Designing a minibinder against a Lachnospiraceae carrier domain

The binder covered a largely helical surface of a carrier domain-containing protein from Lachnospiraceae, where a patch of phenylalanines and aliphatic side chains was bordered by charged residues. The 93-residue starting design met it with its second and third helices and the loop between them.

Target sequence: MRKSDIVEEIVVLLKNKFGVQSKDIGHISLLDPEIGMLPRDLFTLFFDLQKKYGIKFVESDVIDKRFDYFNELTEIVYQKIKEKNS

Starting design: MSEDDKEITDEELDEFEKEVDELSKEFKKGKRDKEFLKKFKKLKKERKRVVRQALNFDENEPPSKIERYGMVFKEKLRNLREIEEFLEKEKKQ

In silico complex, binder last:
């Protein structure tokens, strides 16, 4: 699975389920009021991504990384899929 | 079973939030002494416990609990990250 495929799938998920516009989402936090993702939606997003890709987020993904930024989040997901498949 | 693996009580989460708010106030007033750094180190340990518990939630968790931890992630983790980034900058100078 290519990283670009994961990016496209997450864009679709954010748009369809959480109402997040796909333009400009790489530059600011998903939780920024301009984007308007609610704090509870963050956990729904984590649950959905874990189910969709068969992955599990750990503490370092939240603490050591900017998980609330689209580009960082997609990189985290991509790396976990690669770890799962190796 | 270690203390770090126990479920966080509502009282422990209240204390965590209060301590982060207090540390943030001290930080904004310029406090950087050994006592401040000790509190920060303690809160980094508690942050790890809070994050671990939230990541183990499932769809059966009460909505109010999910919202509470969402606000903790949005506000309190950001506050600690700001302090951490400032202290890392000082180390590089």
């Amino acid at each position: 699975m290519r990283k670009s495929d994961i990016v496209e799938e997450i864009v679709v998920l954010l748009k369809n389920k959480f109402g997040v516009q796909s333009k400009d989402i790489g530059h600011i936090s998903l939780l920024d009021p301009e984007i308007g993702m609610l704090p509870r939606d963050l956990f729904t997003l984590f649950f959905d991504l874990q189910k969709k890709y068969g992955i599990k987020f750990v503490e370092s993904d939240v603490i050591d990384k900017r998980f609330d930024y689209f580009n960082e989040l997609t990189e985290i997901v991509y790396q976990k899929i690669k770890e799962k498949n190796s | 079973m270690s203390e770090d693996d126990k479920e966080i009580t509502d009282e422990e989460l209240d204390e965590f939030e209060k301590e982060v708010d207090e540390l943030s106030k001290e930080f904004k007033k310029g406090k950087r002494d050994k006592e401040f750094l000790k509190k920060f180190k303690k809160l980094k340990k508690e942050r790890k416990r809070v994050v671990r518990q939230a990541l183990n939630f499932d769809e059966n968790e009460p909505p109010s609990k999910i919202e509470r931890y969402g606000m903790v992630f949005k506000e309190k983790l950001r506050n600690l990250r700001e302090i951490e980034e400032f202290l890392e900058k000082e180390k590089k100078q």

All structures and changes in binding described here came from computation, not measurement. Each trial applied replacements to the binder in the best design so far and was compared with that design.

Trial 1. E59W lowered predicted affinity. The binder's loop glutamate had formed a salt bridge with target K51, whereas tryptophan lay against target F47. The new aromatic contact apparently did not repay the loss of the charge pair.

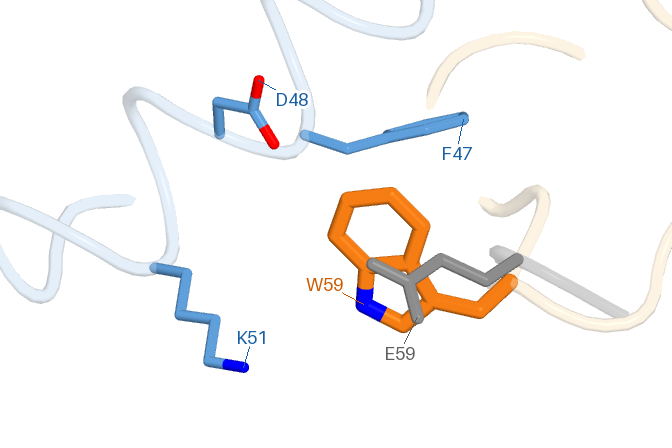
Binder E59W near target F47, D48 and K51, with the old side chain gray, the new one orange and the target's residues blue. Throughout, dashed lines are the polar contacts of just the one model drawn; the text follows the consensus of the predictions, so the two can differ.

Trial 2. V51A/L55A/I66Q/E85Q was expected to be a weaker binder. In helix 2, A51 kept the valine's partners, but A55 gave up target F46, F57 and V62, retaining V58 and adding a backbone hydrogen bond to target K56. In helix 3, Q66 traded target R40 for F47, and Q85 lost the salt bridge to target R66. Reduced hydrophobic packing and lost charge pairing could both have contributed.

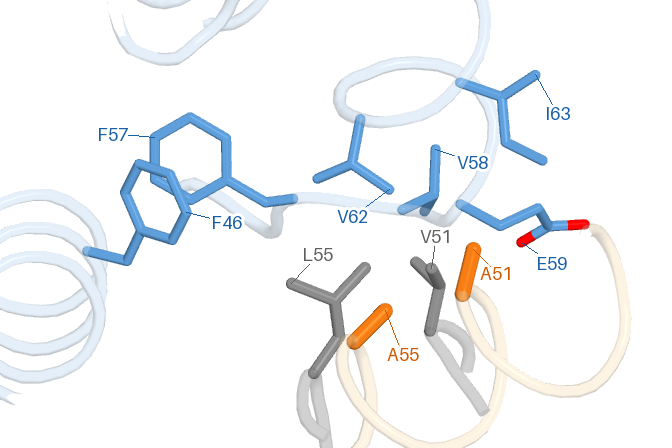
Binder L55A and V51A with target F46, F57, V58, E59, V62 and I63.

Trial 3. K6R/G70A/F73Y/E75D was predicted to be harmful. Binder positions 6 and 75 had no lasting target contact before or after. In helix 3, A70 rested on target P39 and F43, which glycine had only grazed, and the hydroxyl of Y73 allowed a hydrogen bond to target D68. However, binder R81 lost its salt bridge to D68 and binder Y69 left target F43. No single replacement could be blamed.

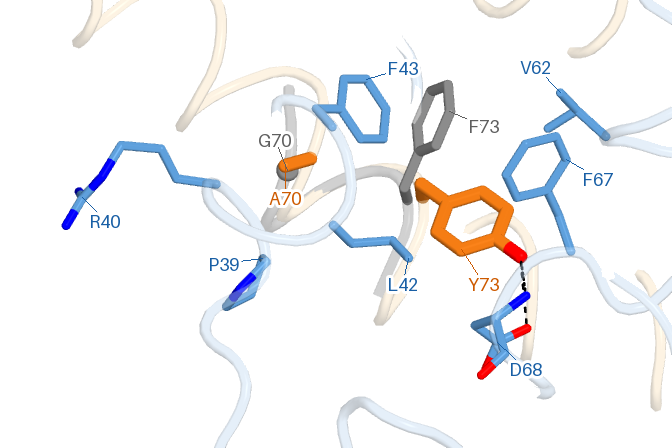
Binder F73Y and G70A among target P39, L42, F43, V62, F67 and D68.

Trial 4. R52K left predicted affinity about the same. Lysine in helix 2 still lay against target E59 but lacked the arginine's salt bridge to it, suggesting that this charge pair contributed little.

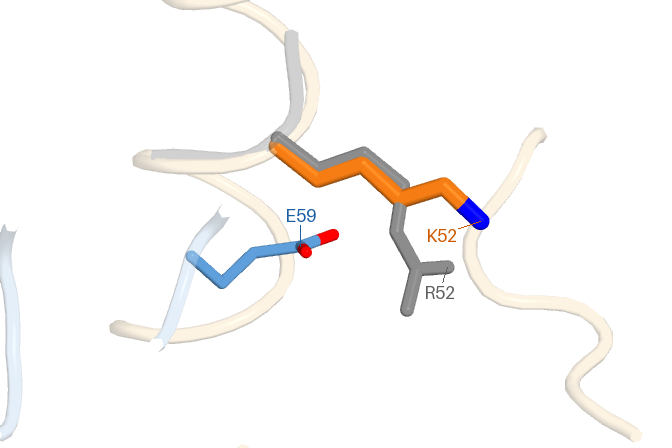
Binder R52K beside target E59.

Trial 5. With A54N/F57Y/E67T/Y69F, predicted affinity was far lower. No reliable bound arrangement emerged, so the new contacts were unknown. Binder A54 and Y69 had touched target F43, binder F57 had met target F47, and binder E67 had paired with target R40. Placing a polar asparagine against the aromatic patch was one possible cost among several.

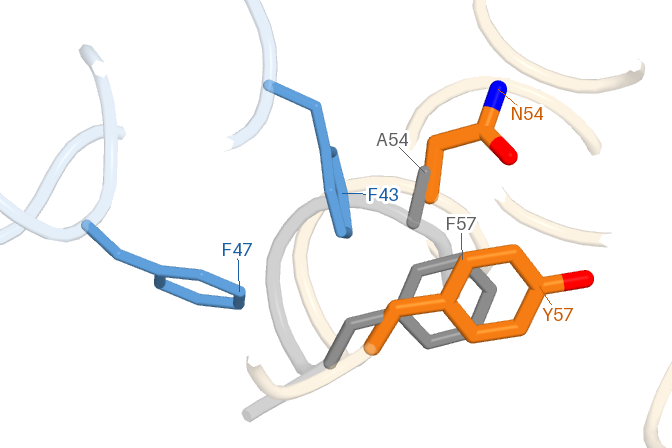
Binder A54N and F57Y with target F43 and F47.

Trial 6. L55F/N56S/E59S/E67V was expected to bind much more weakly, and its placement on the target was uncertain. It put a rigid ring where the binder's leucine had fitted among target F46, F57, V58 and V62, and removed the acids that paired with target K51 and R40. Binder N56 had only brushed target K56, making its replacement a less obvious suspect.

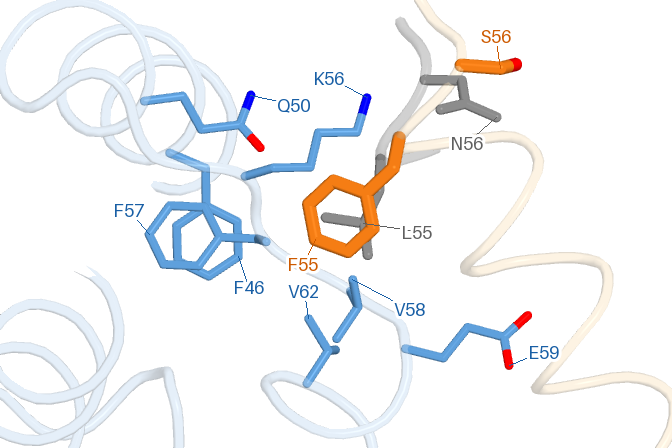
Binder L55F and N56S near target F46, K56, F57, V58 and V62.

Trial 7. N56Q/E59K/M71E/R81F was predicted to be very harmful, with no trustworthy model of the complex. A lysine replaced the partner of target K51, inviting repulsion, and an acid replaced the methionine that had covered target P39. In helix 3, phenylalanine could supply neither the arginine's salt bridge to target D68 nor its hydrogen bonds to the backbone of target V62 and K65. These possible costs could not be separated.

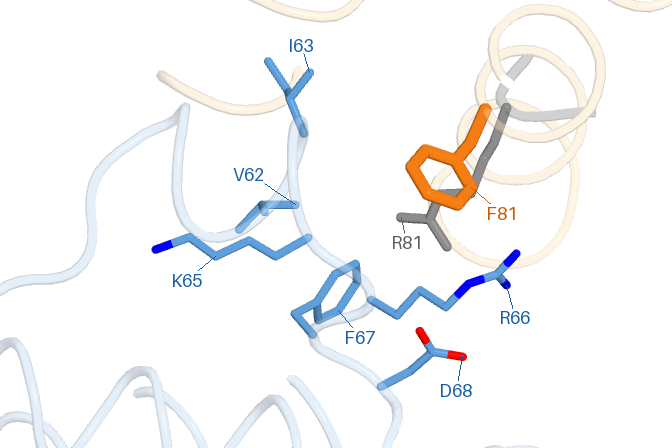
Binder R81F near target V62, K65, R66 and D68.

Trial 8. Predicted affinity fell steeply with V51I/L55W/Y69M/R81Q, and the binder found no dependable position. Both helix 2 residues that had touched target V62 grew, which may have crowded that area. The binder also gave up the ring that had met target F43 at position 69 and the charge that had paired with target D68 at position 81.

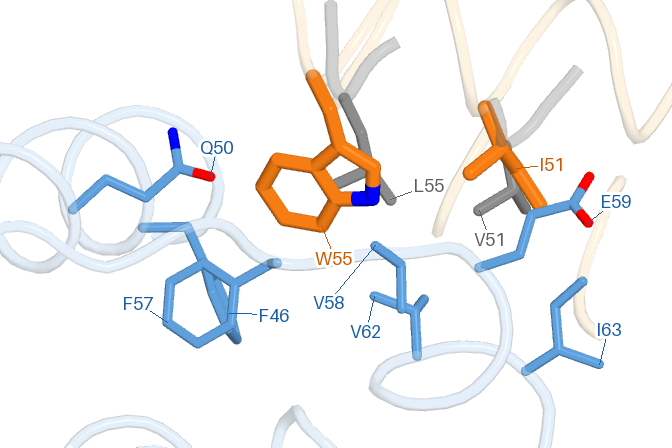
Binder L55W and V51I with target F46, F57, V58, V62 and I63.

Trial 9. N56K/F57L/G70A/F73Y raised predicted affinity and became the best design so far. Binder K56 made no lasting contact, and L57 kept the loop against target F47. A70 settled onto target P39 and F43, while Y73 kept the phenylalanine's hydrophobic partners and hydrogen bonded to target D68. Trial 3 had shared those last two replacements, so their effect evidently depended on context, or the gain came from the others. Here binder R81 kept its salt bridge to D68, which may have helped.

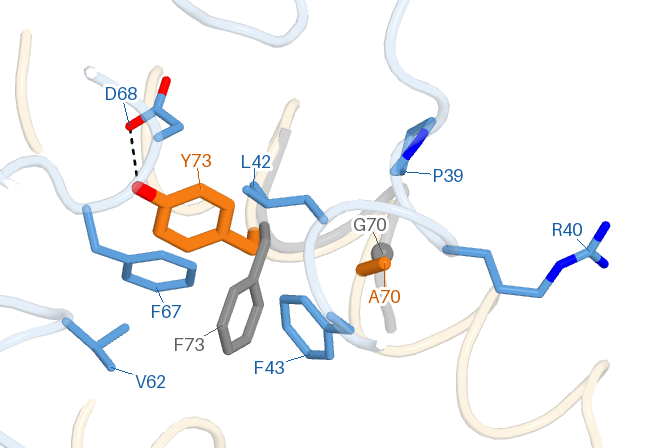
Binder F73Y and G70A with target P39, L42, F43, V62, F67 and D68.

Trial 10. L55Y alone gave a much lower predicted affinity and no credible bound structure. The binder's leucine had nestled against target F46, F57, V58 and E59. Together with the earlier groups containing alanine, phenylalanine or tryptophan here, this suggested a site suited to a medium-sized aliphatic side chain.

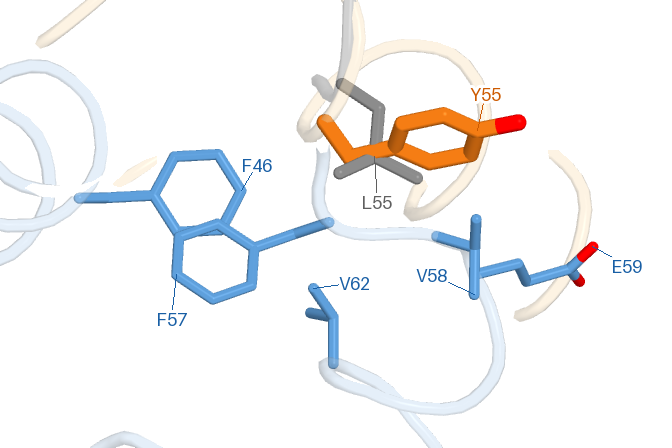
Binder L55Y near target F46, F57, V58, E59 and V62.

Trial 11. E59P was expected to weaken binding. Like tryptophan, proline touched target F47 and lost the salt bridge to target K51, and a bridge gained between binder E67 and target R40 did not compensate. Two very different side chains sharing a loss pointed to the value of the glutamate's charge.

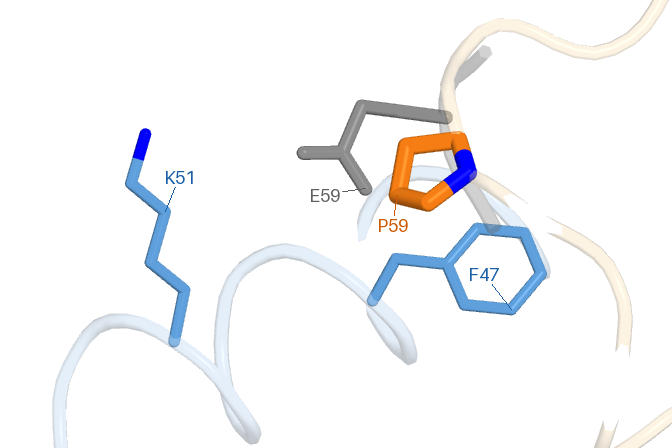
Binder E59P with target F47 and K51.

Trial 12. L77V was predicted to be helpful and was carried forward into the best design so far. The helix 3 leucine had scarcely reached target V62, and valine made no persistent target contact. Elsewhere, binder K48 gained contact with target E59 and I63, and binder A54 with target F43, while binder R81 lost its hydrogen bonds to the target backbone. The smaller residue may have let the helices settle differently, but its own contacts did not explain the gain.

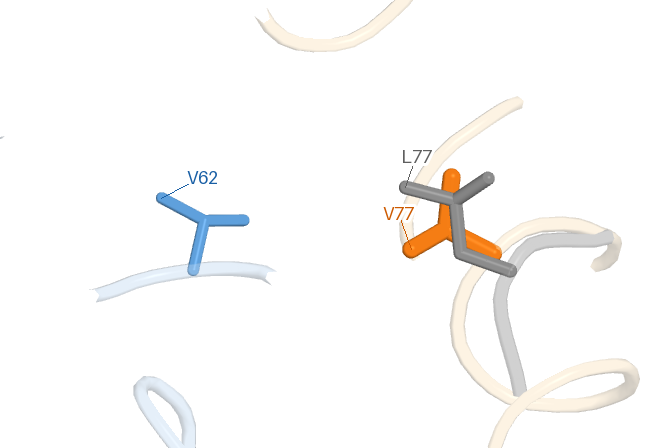
Binder L77V near target V62.

Trial 13. A70Q made for a weaker predicted binder. Where alanine had sat on target P39 and F43, glutamine reached target L31, R40, L42 and F43 and hydrogen bonded to the nearby target backbone. Yet binder A54, L57 and I66 all lost contact with F43. The longer side chain probably disturbed more useful packing than it added.

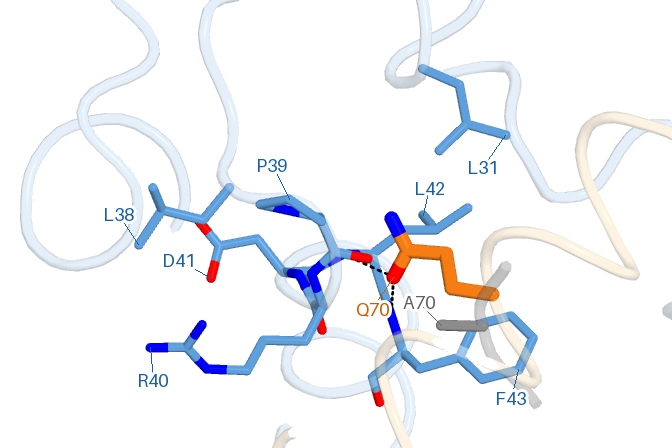
Binder A70Q with target L31, P39, R40, D41, L42 and F43.

Trial 14. R47P/R52A/P63F/R81I was predicted to be highly harmful. Binder P47 still touched target I63, though proline tends to disrupt a helix, and F63 leaned more fully on target R40. Binder A52 and I81 lost the salt bridges to target E59 and D68, respectively. Binder L57 and I66 also came away from target F43, so the damage seemed to spread beyond the replaced positions.

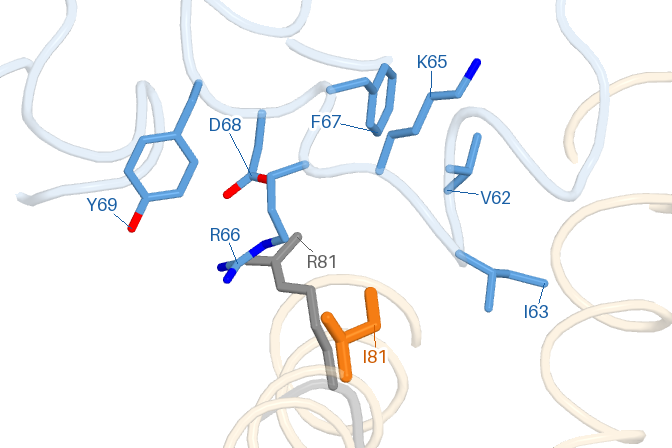
Binder R81I near target I63, R66 and D68.

Trial 15. R52K, now in the updated design, was again predicted to be harmless but no improvement. As in trial 4, contact with target E59 survived while the salt bridge disappeared, reinforcing the view that the bridge was dispensable.

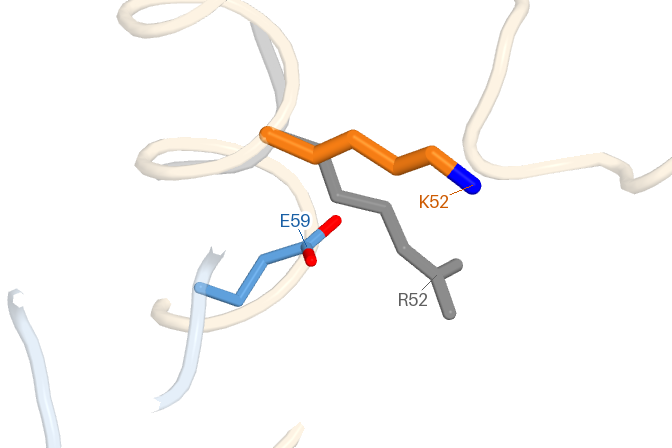
Binder R52K next to target E59.

Trial 16. I66L sharply lowered predicted affinity. Isoleucine in helix 3 had spanned target R40, F43 and F47, but leucine kept only F47. Binder L57 also lost target F47, and binder Y73 lost target F43. Since the two side chains are isomers, shape was the likely cause, with branching near the backbone apparently suiting this spot.

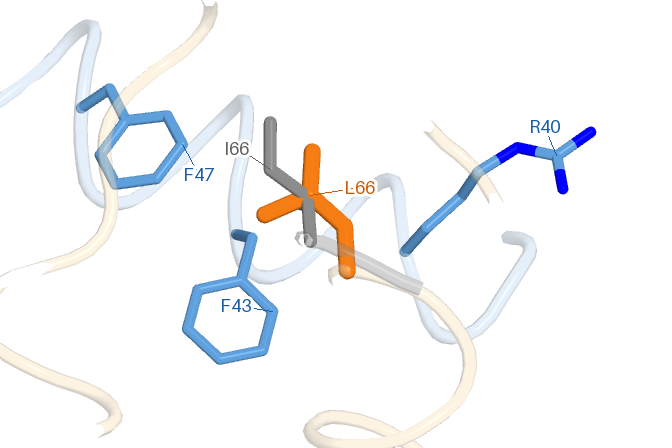
Binder I66L with target R40, F43 and F47.

Trial 17. L57D/E59N/E67S/E85M was expected to be a far weaker binder. Aspartate only skimmed target F47 and K51, where leucine had covered target F43 and F47. Binder N59 and M85 lost the salt bridges to target K51 and R66, and S67 hardly reached target R40. Hydrophobic cover and charge pairing vanished together, leaving their shares unclear.

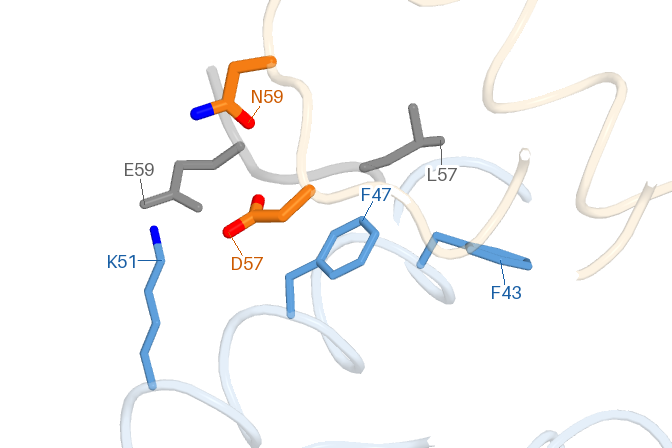
Binder L57D and E59N near target F43, F47 and K51.

Trial 18. K31A left predicted affinity essentially unchanged. This binder loop position lay away from the interface, and neither side chain engaged the target.

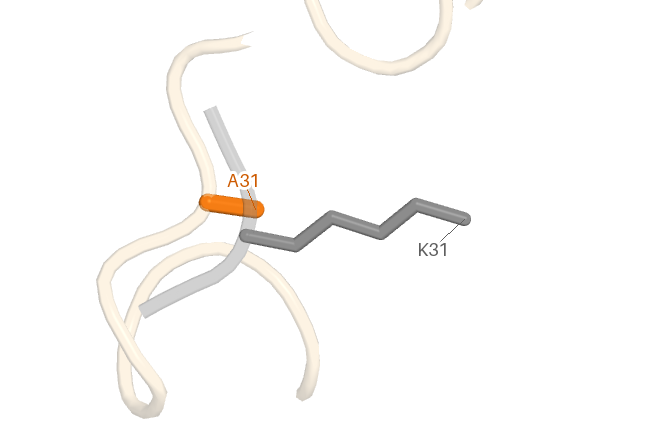
Binder K31A, with no target residue close enough to show.

Trial 19. N79K was predicted to be neutral. Although it belonged to the binder's helix 3, neither asparagine nor lysine held a target contact, so the added charge presumably had no partner there.

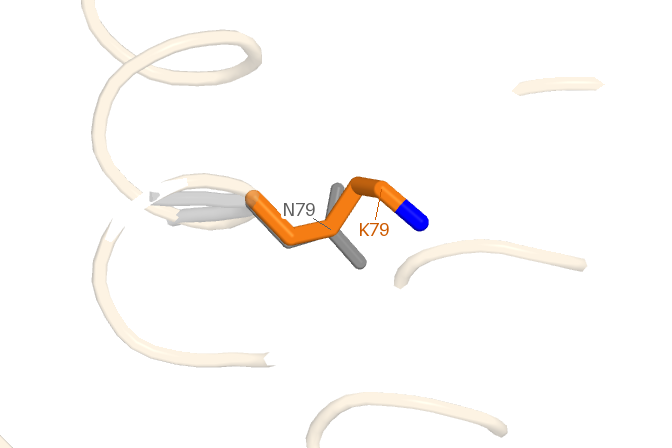
Binder N79K, with no target residue near enough to draw.

The best design overall came from trial 12 and carried N56K/F57L/G70A/F73Y/L77V. Its predicted affinity was much higher than that of the starting design, and its interface was modelled with confidence.

Final design: MSEDDKEITDEELDEFEKEVDELSKEFKKGKRDKEFLKKFKKLKKERKRVVRQALKLDENEPPSKIERYAMVYKEKVRNLREIEEFLEKEKKQ

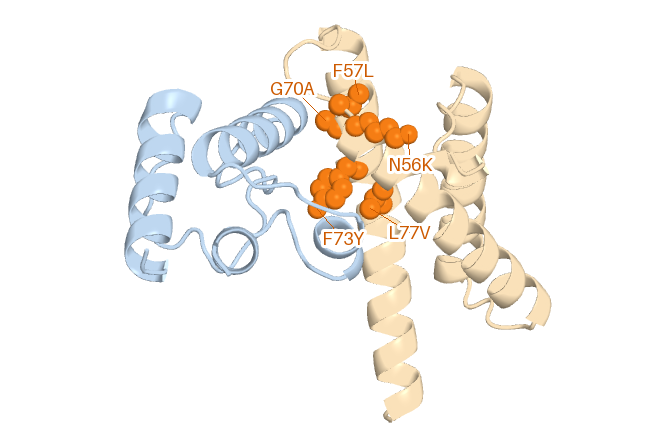
The final complex, with the target pale blue, the binder pale orange and side chains that differ from the start as orange spheres.

The predictions favored closely fitted hydrophobic cover over target F43, F46, F47 and V62. On the binder, that meant leucine at 55, isoleucine at 66 and a small residue at 70, supported by V51, A54 and L57. Binder Y73 joined hydrophobic packing to a hydrogen bond with target D68, though its benefit was never isolated. Just off the interface, valine was preferred to leucine at binder position 77.

Around that patch, the predictions favored complementary charges, most clearly glutamate at binder position 59 facing target K51. Binder R78 and R81 paired with target D68, and binder E85 with target R66, but none was tested alone. The salt bridge from binder R52 appeared optional. The changes to avoid were an aromatic ring at 55, leucine at 66, glutamine at 70 and loss of the acid at 59, along with any that pulled the binder's hydrophobic side chains off target F43.